User: Which surface of this Bacillota gamma-glutamylcyclotransferase does the minibinder cover?

Target: MQKRYYAAYGSNLNIQQMKQRCPSARTIGTSTIPDYELLFKGNHRGAYLTIEARLDAEVPVGIWEVDPEAEMALDQYEDYPTLYYKKEMILPVHEFASGGIKDRPVFVYIMDESHPLAMPSREYIEICLVGYEDFNFDGSYIYIAINQYKKSVK

Starting binder: GVEAMREEVEIQKQALKSMIKVYGKLAALIEENLEPGEDRDEMLALAKNILKNYPKDKAQHKKDVAKFLRMALAAQ

In silico complex, binder last:
């Protein structure tokens, strides 16, 4: 089975948690998805991060190499294809090992757009903030996503 | 080497471009949504210092980002 590159923007940036979910996955580097915005959306079971198209926005992503076993575990965690679907794109990846930039095909989970904006638990926010720190990302992207929800209920 | 140094400079330029967008949006939100006062003034000053200190003073930059985030989440 073929290994693939997975772009994470939420709780799967948390390296300690990802090691529990997908022990075989390896960090590769970082990238940015242009013209997408980070959002909290959900259903009756909870609120989680997703991304949606938005001109002039961006989403930082951590890049994981995943084997078929890890991808299967991620599919189950993401409730794929019901809650999240997969999208493929090519991203310039800043690779940790070489220090260089290399274009890689990646896949990303995106929540079905029909779901409403929703506020996540404090625990989920903290897990994501640790993940942002793990990848040296600015946690203020999380604060912006929270404010998109707050604007929607005012 | 030269190639690695050039790539690091490009990474820093992209990071700064992103930060200008993020903290510009945040500053506007703070000015419009928070009551005038000490916390509002401090958050606006942090946003400016965050941009000013990258990448020249990465240690202070990281401290300011962490403080800004704590204040922003507490205001929620």
């Amino acid at each position: 089975m073929q290994k693939r590159y997975y772009a994470a923007y939420g709780s799967n940036l948390n390296i300690q948690q990802m090691k529990q979910r997908c022990p075989s996955a390896r960090t590769i580097g970082t990238s940015t998805i242009p013209d997408y915005e980070l959002l909290f959306k959900g259903n009756h079971r909870g609120a989680y991060l997703t991304i949606e198209a938005r001109l002039d926005a961006e989403v930082p992503v951590g890049i994981w190499e995943v084997d078929p076993e890890a991808e299967m575990a991620l599919d189950q965690y993401e409730d794929y294809p019901t809650l999240y679907y997969k999208k493929e794109m090519i991203l310039p990846v800043h690779e940790f090992a070489s220090g260089g930039i290399k274009d890689r095909p990646v896949f990303v989970y995106i929540m079905d757009e029909s779901h409403p904006l929703a506020m996540p638990s404090r625990e989920y926010i903290e897990i994501c903030l640790v993940g942002y720190e793990d990848f040296n990302f600015d946690g203020s992207y999380i604060y912006i996503a929270i404010n998109q929800y707050k604007k929607s209920v005012k | 080497g030269v190639e690695a140094m050039r790539e690091e400079v490009e990474i820093q330029k992209q990071a700064l471009k992103s930060m200008i967008k993020v903290y510009g949006k945040l500053a506007a939100l703070i000015e419009e949504n928070l009551e005038p006062g000490e916390d509002r003034d401090e958050m606006l000053a942090l946003a400016k210092n965050i941009l000013k200190n990258y990448p020249k003073d990465k240690a202070q930059h990281k401290k300011d980002v962490a403080k800004f985030l704590r204040m922003a989440l507490a205001a929620q």

Model: Mostly a helical patch running from the target's G139 to K150, with the loop residue D138 at its edge and the strand residues E58 and H94 beyond. The binder lays its first and third helices and its C-terminal Q76 against this surface. All structures and effects here come from computation, with no experimental confirmation.

User: Is the binder's Y23H mutant predicted to bind better?

Model: No, it is predicted to be worse. Y23, in the first helix, hydrogen-bonds to the target's D138 and S140 and rests against D138. The mutant has no reliable placement, but histidine is shorter and lacks the hydroxyl, so it probably cannot reach the same partners.

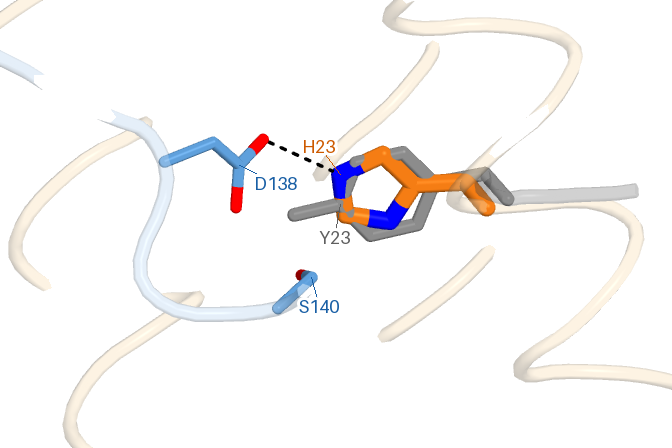
Y23H beside the target's D138 and S140, with the old side chain gray, the new one orange and target residues blue. The close-ups each come from a single predicted structure, whose polar contacts are dashed; only those that persist from model to model count as bonds in the text.

User: Could I11D boost the predicted affinity?

Model: No, binding likely stays level. I11, in the first helix, lies against the target's H94, which aspartate only grazes. Elsewhere, the binder's E32 gains a salt bridge to the target's K151, and F68 meets the target's Y143 as Q76 stops packing there. These shifts may cancel out.

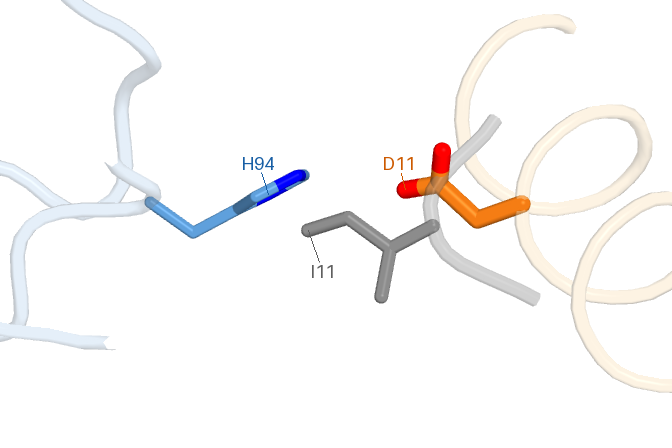
I11D near the target's H94.

User: If V22A were made, would predicted binding suffer?

Model: No, it is expected to hold steady. V22, in the first helix, sits against the target's Y141. Alanine offers that ring less surface, yet no cost shows. The mutant's position is uncertain, so the contacts cannot say why.

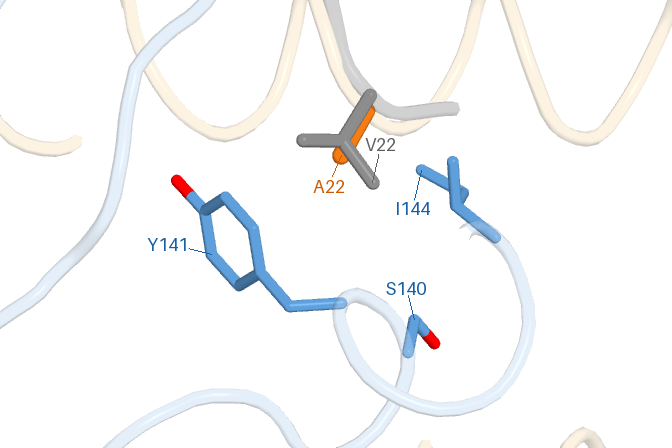
V22A overlaid on the parent's pose, by the target's S140, Y141 and I144.

User: Does L69Y tend to improve or spoil modelled binding?

Model: It tends to spoil it in the predictions. L69, in the third helix, nestles against the target's L129 and G139. Glycine lets a neighbor come close to the backbone, and a rigid tyrosine may be too large there, though the mutant's placement is unreliable.

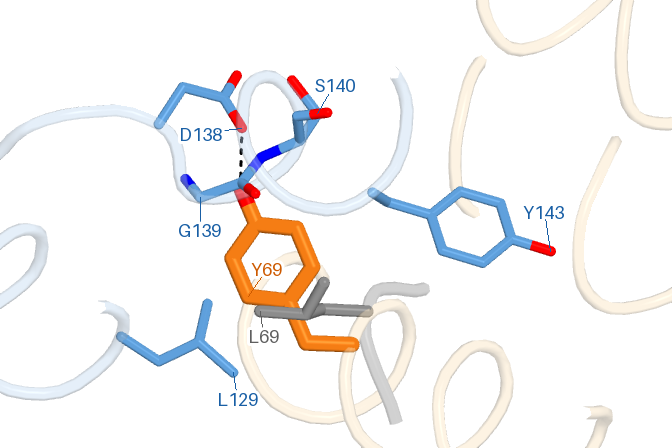
L69Y among the target's L129, D138, G139, S140 and Y143.

User: Is L69R predicted to be the better binder?

Model: No, predicted worse, again without a trustworthy pose. Arginine brings length and charge to the spot where leucine meets the target's L129 and G139. Together with the tyrosine, this suggests the site prefers a nonpolar side chain of moderate size.

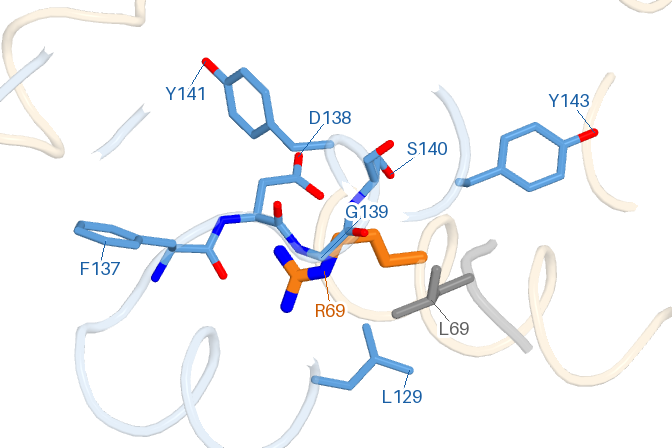
L69R overlaid on the parent's pose, near the target's L129, D138, G139 and Y143.

User: Could V65T strengthen predicted binding?

Model: No, it likely stays level. V65, in the third helix, only brushes the target's D138, and threonine does the same. The two are similar in size, so the new hydroxyl is presumably too far away to help.

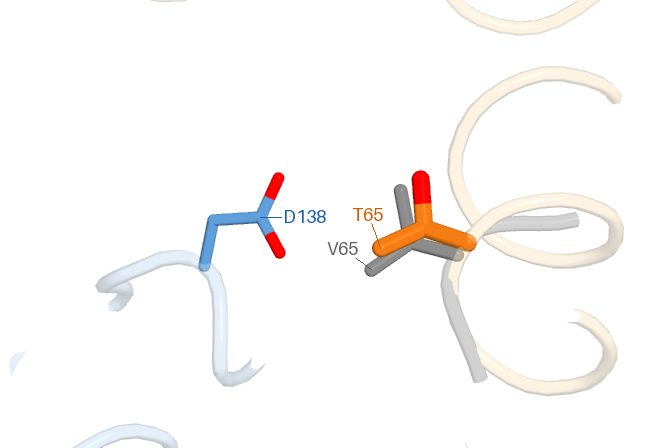
V65T near the target's D138.

User: Would modelled binding suffer with K62Y?

Model: Yes, it is expected to suffer. K62, in the third helix, has no consistent partner on the target, and the tyrosine mutant cannot be placed with confidence. The contacts do not explain the loss.

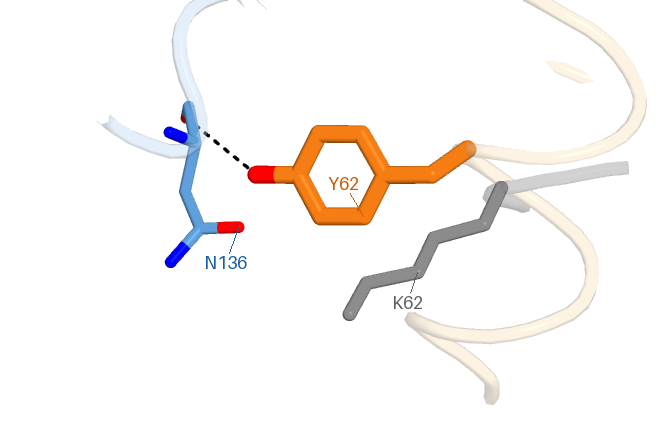
K62Y near the target's N136.

User: Does Q76H improve or spoil the predicted interaction?

Model: It is predicted to spoil it. The terminal Q76 hydrogen-bonds to the target's Y143 and K150 and lies against both, as well as I146. A stiff histidine ring may not follow that surface as flexible glutamine does, although the mutant's arrangement is uncertain.

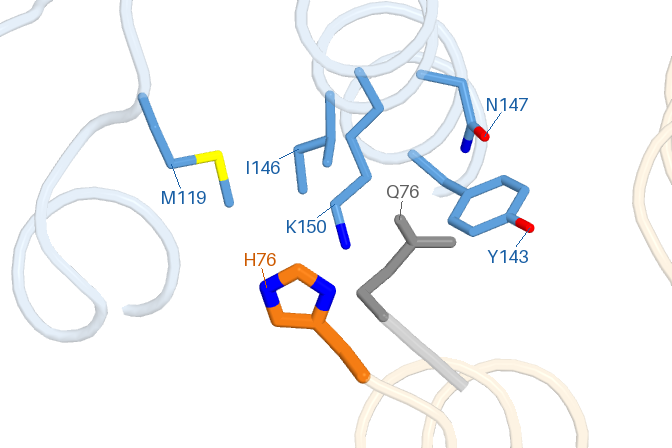
Q76H overlaid on the parent's pose, by the target's Y143, I146, N147 and K150.

User: Is K62Q predicted to bind better than the parent sequence?

Model: No, predicted worse, with no dependable pose. There is no steady lysine contact to lose. Both substitutions here remove a positive charge, so longer-range attraction to the target or the binder's own stability could matter, but that is conjecture.

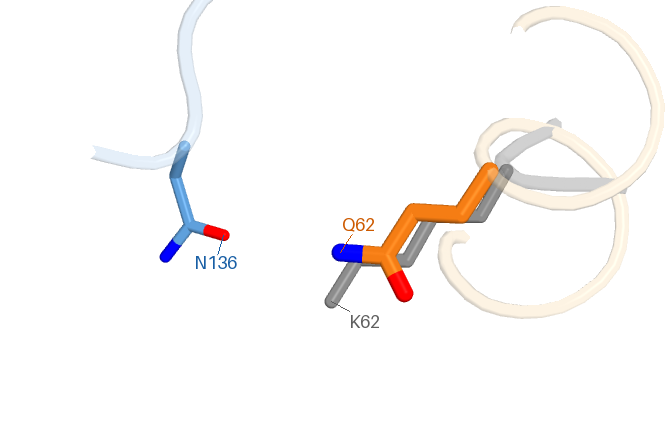
K62Q near the target's N136.

User: Could F68N raise the computed affinity?

Model: No, it likely reduces it. F68, in the third helix, only skims the target's S140, and the mutant's placement is unclear. So light a contact explains little. The ring may instead support the binder's fold, which a small polar asparagine would do poorly.

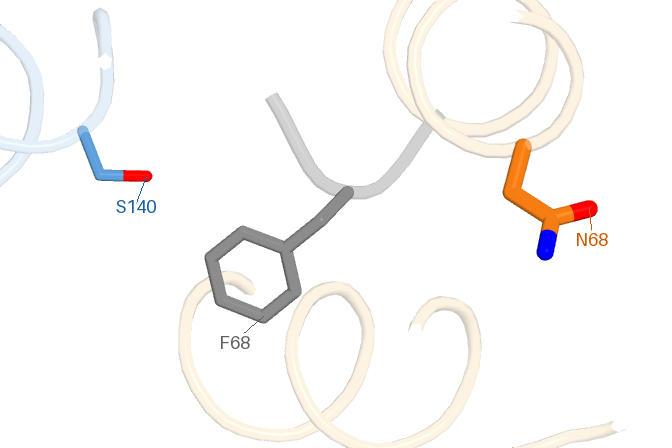
F68N overlaid on the parent's pose, near the target's S140.

User: If E7D were made, would predicted binding suffer?

Model: No, it is expected to improve greatly. E7, early in the first helix, hardly reaches the target's G99, G100 and I101. Aspartate settles against G100 and I101 and hydrogen-bonds to the I101 backbone, while the binder's I11 also gains contact with I101. The charge is unchanged, so the shorter side chain probably fits this strand more closely. E7D joins the parent sequence.

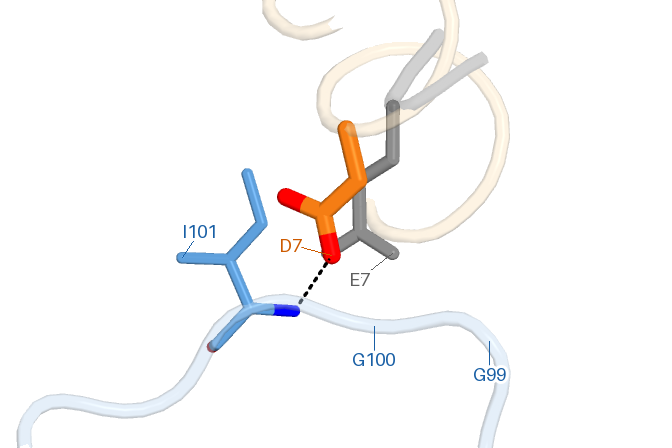
E7D beside the target's G99, G100 and I101.

User: Does I11W tend to improve or spoil modelled binding?

Model: It tends to spoil it in the predictions. I11 now touches both H94 and I101 on the target. Tryptophan stays against H94 and adds a hydrogen bond to it, but gives up I101. That nonpolar contact may be worth more than the new bond. The neutral I11D result predates this contact.

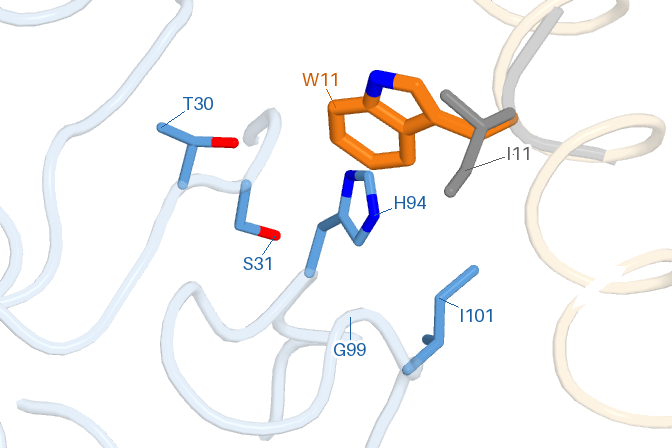
I11W near the target's H94, G99 and I101.

User: Is L73A predicted to be the better binder?

Model: No, predicted far worse. L73, in the third helix, makes only glancing contact with the target's L129, Y143 and I146, and the mutant has no reliable pose. Leucine may shield this hydrophobic patch or brace the binder, but those light contacts do not account for so large a drop.

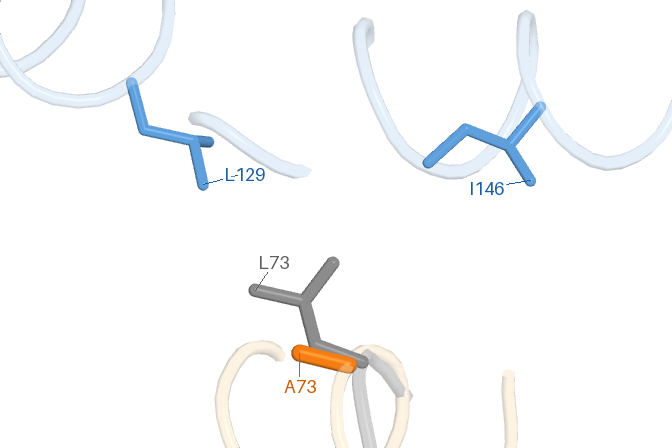
L73A overlaid on the parent's pose, by the target's L129 and I146.

User: Could A72I boost predicted binding?

Model: No, it likely reduces it sharply. A72, in the third helix, sits directly against the target's Y143. The mutant's placement is doubtful, but a branched isoleucine plausibly crowds the ring where a methyl group fits.

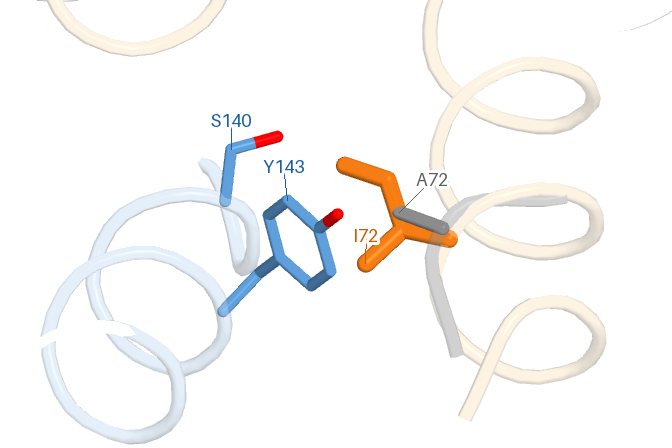
A72I overlaid on the parent's pose, by the target's S140 and Y143.

User: Would K21Q make modelled binding suffer?

Model: Yes, it is expected to suffer badly. K21, in the first helix, lies at the fringe of the target's D56 and E58. No firm pose emerges for the mutant, but both neighbors are acidic, so neutral glutamine may forfeit an attraction that needs little direct contact.

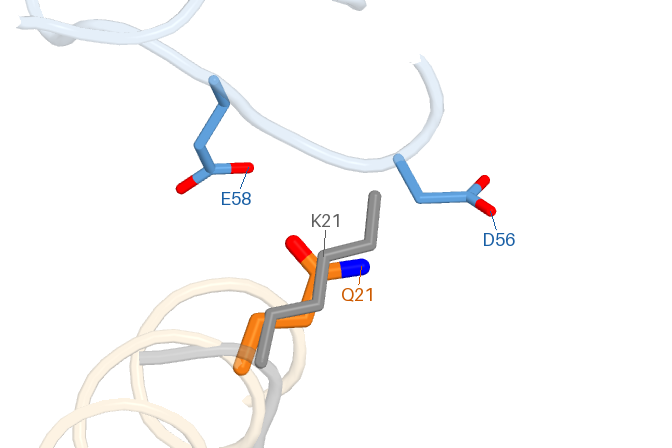
K21Q near the target's D56 and E58.

User: Does V65R improve or spoil the predicted interaction?

Model: It is predicted to improve it greatly. Valine scarcely meets the target's D138, whereas arginine lies against it, and the binder's S18 gains a hydrogen bond to the target's Y141. Reach and positive charge probably suit this acidic loop, and the earlier threonine adds neither. V65R is carried forward alongside E7D.

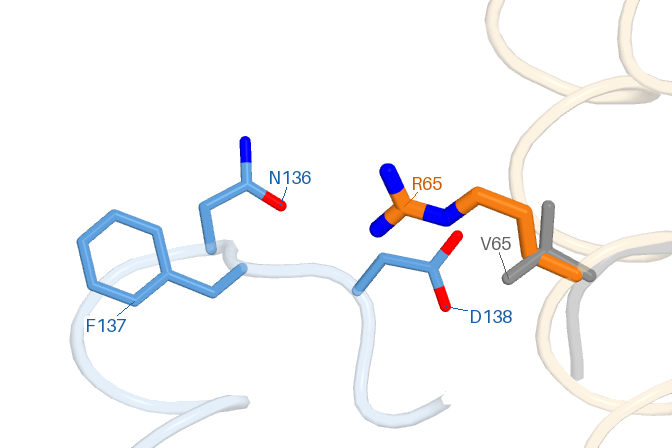
V65R beside the target's N136, F137 and D138.

User: Is V22L predicted to bind better than that parent sequence?

Model: Yes, predicted better. Leucine keeps valine's contact with the target's Y141 and extends to D138, although the bond between the binder's S18 and Y141 disappears. Since alanine is neutral in the starting design, valine perhaps contributes little, and the longer leucine fills unused space. V22L enters the parent sequence.

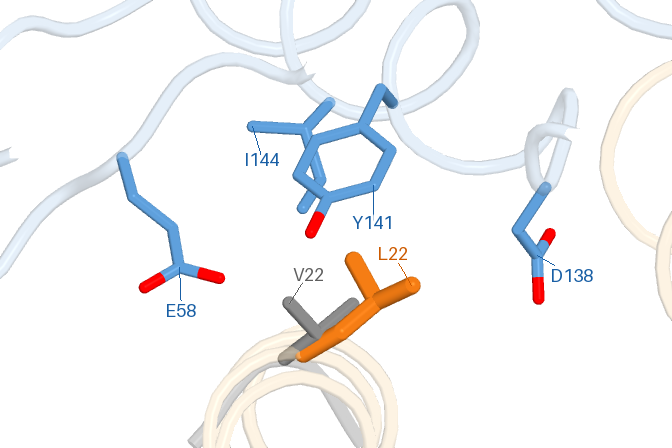
V22L among the target's E58, D138, Y141 and I144.

User: Could E8Q boost the computed affinity?

Model: No, it likely stays level. E8, in the first helix, has no lasting target contact, while glutamine hydrogen-bonds to the backbone of the target's G99. A bond at the rim competes with water, which may be why it brings no clear gain. The parent sequence keeps E8.

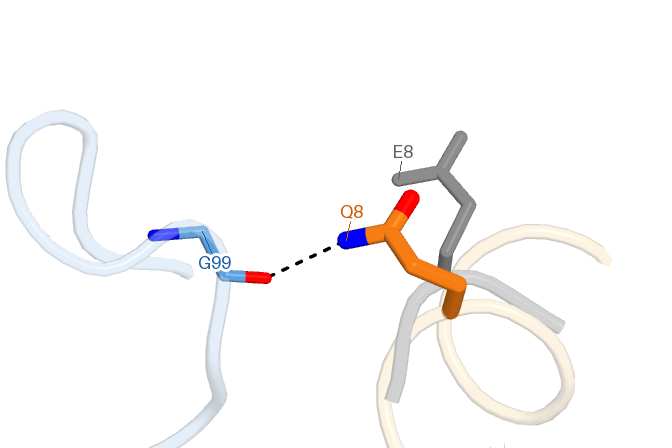
E8Q near the target's G99.

User: If L29I were made, would predicted binding suffer?

Model: No, it is expected to hold steady. L29, in the first helix, rests on the target's Y143, I144 and N147. Isoleucine lets go of I144 but retains the others, apparently enough for a similarly sized nonpolar residue. The parent sequence keeps L29.

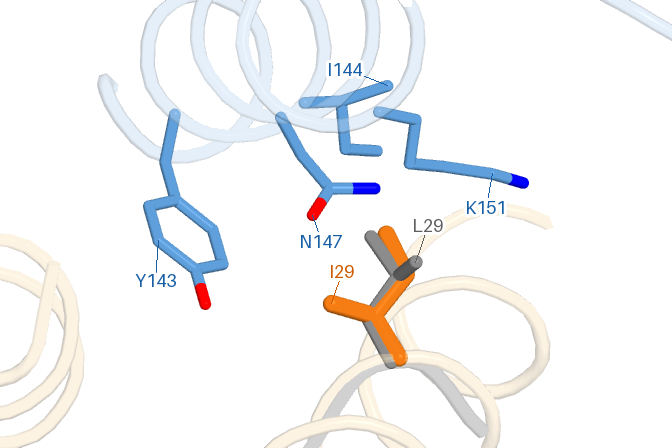
L29I by the target's Y143, I144, N147 and K151.

User: Which design comes out best overall?

Model: The E7D/V22L/V65R mutant, which has a confidently modelled interface and is predicted to bind far better than the start.

Final binder: GVEAMRDEVEIQKQALKSMIKLYGKLAALIEENLEPGEDRDEMLALAKNILKNYPKDKAQHKKDRAKFLRMALAAQ

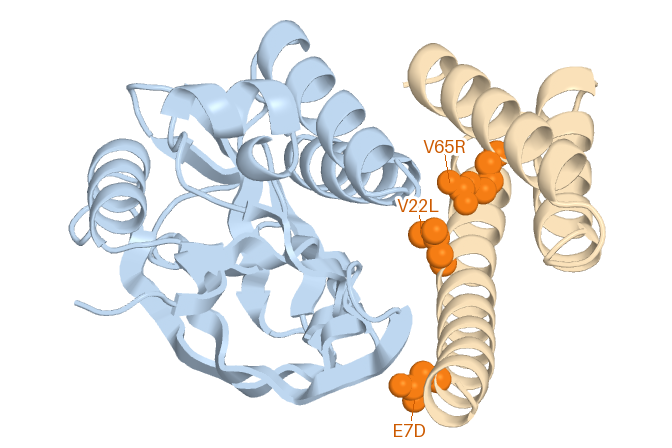
The final complex, with the target pale blue, the binder pale orange and the side chains changed by E7D/V22L/V65R as orange spheres.

User: What does this target want from a binder?

Model: The predictions favor nonpolar cover for the helical patch around the target's Y143, which the binder's L26, L29, I30, A72 and L73 all meet in the final model. Size matters here: position 72 does better small, position 73 with leucine than alanine, and position 69 with leucine against the target's G139. Leucine at 22 bridges the target's D138 and Y141.

They also favor positive partners for the target's acids. In the final model, the binder's R65 forms a salt bridge with D138 and K21 forms one with E58, while Y23 and S18 hydrogen-bond to those acids, respectively. At the strand, a short aspartate at 7 engages the target's I101 backbone and isoleucine at 11 spans H94 and I101. At the other end, the binder's Q76 bonds to the target's K150 through a backbone contact.

The predictions disfavor extra bulk at binder positions 11, 69 and 72, histidine at 23 or 76, and removing the charge at 21. They also favor keeping K62 and F68, despite how little either touches the target. An added hydrogen bond alone, as at 8 or 11, is no guarantee of better predicted binding.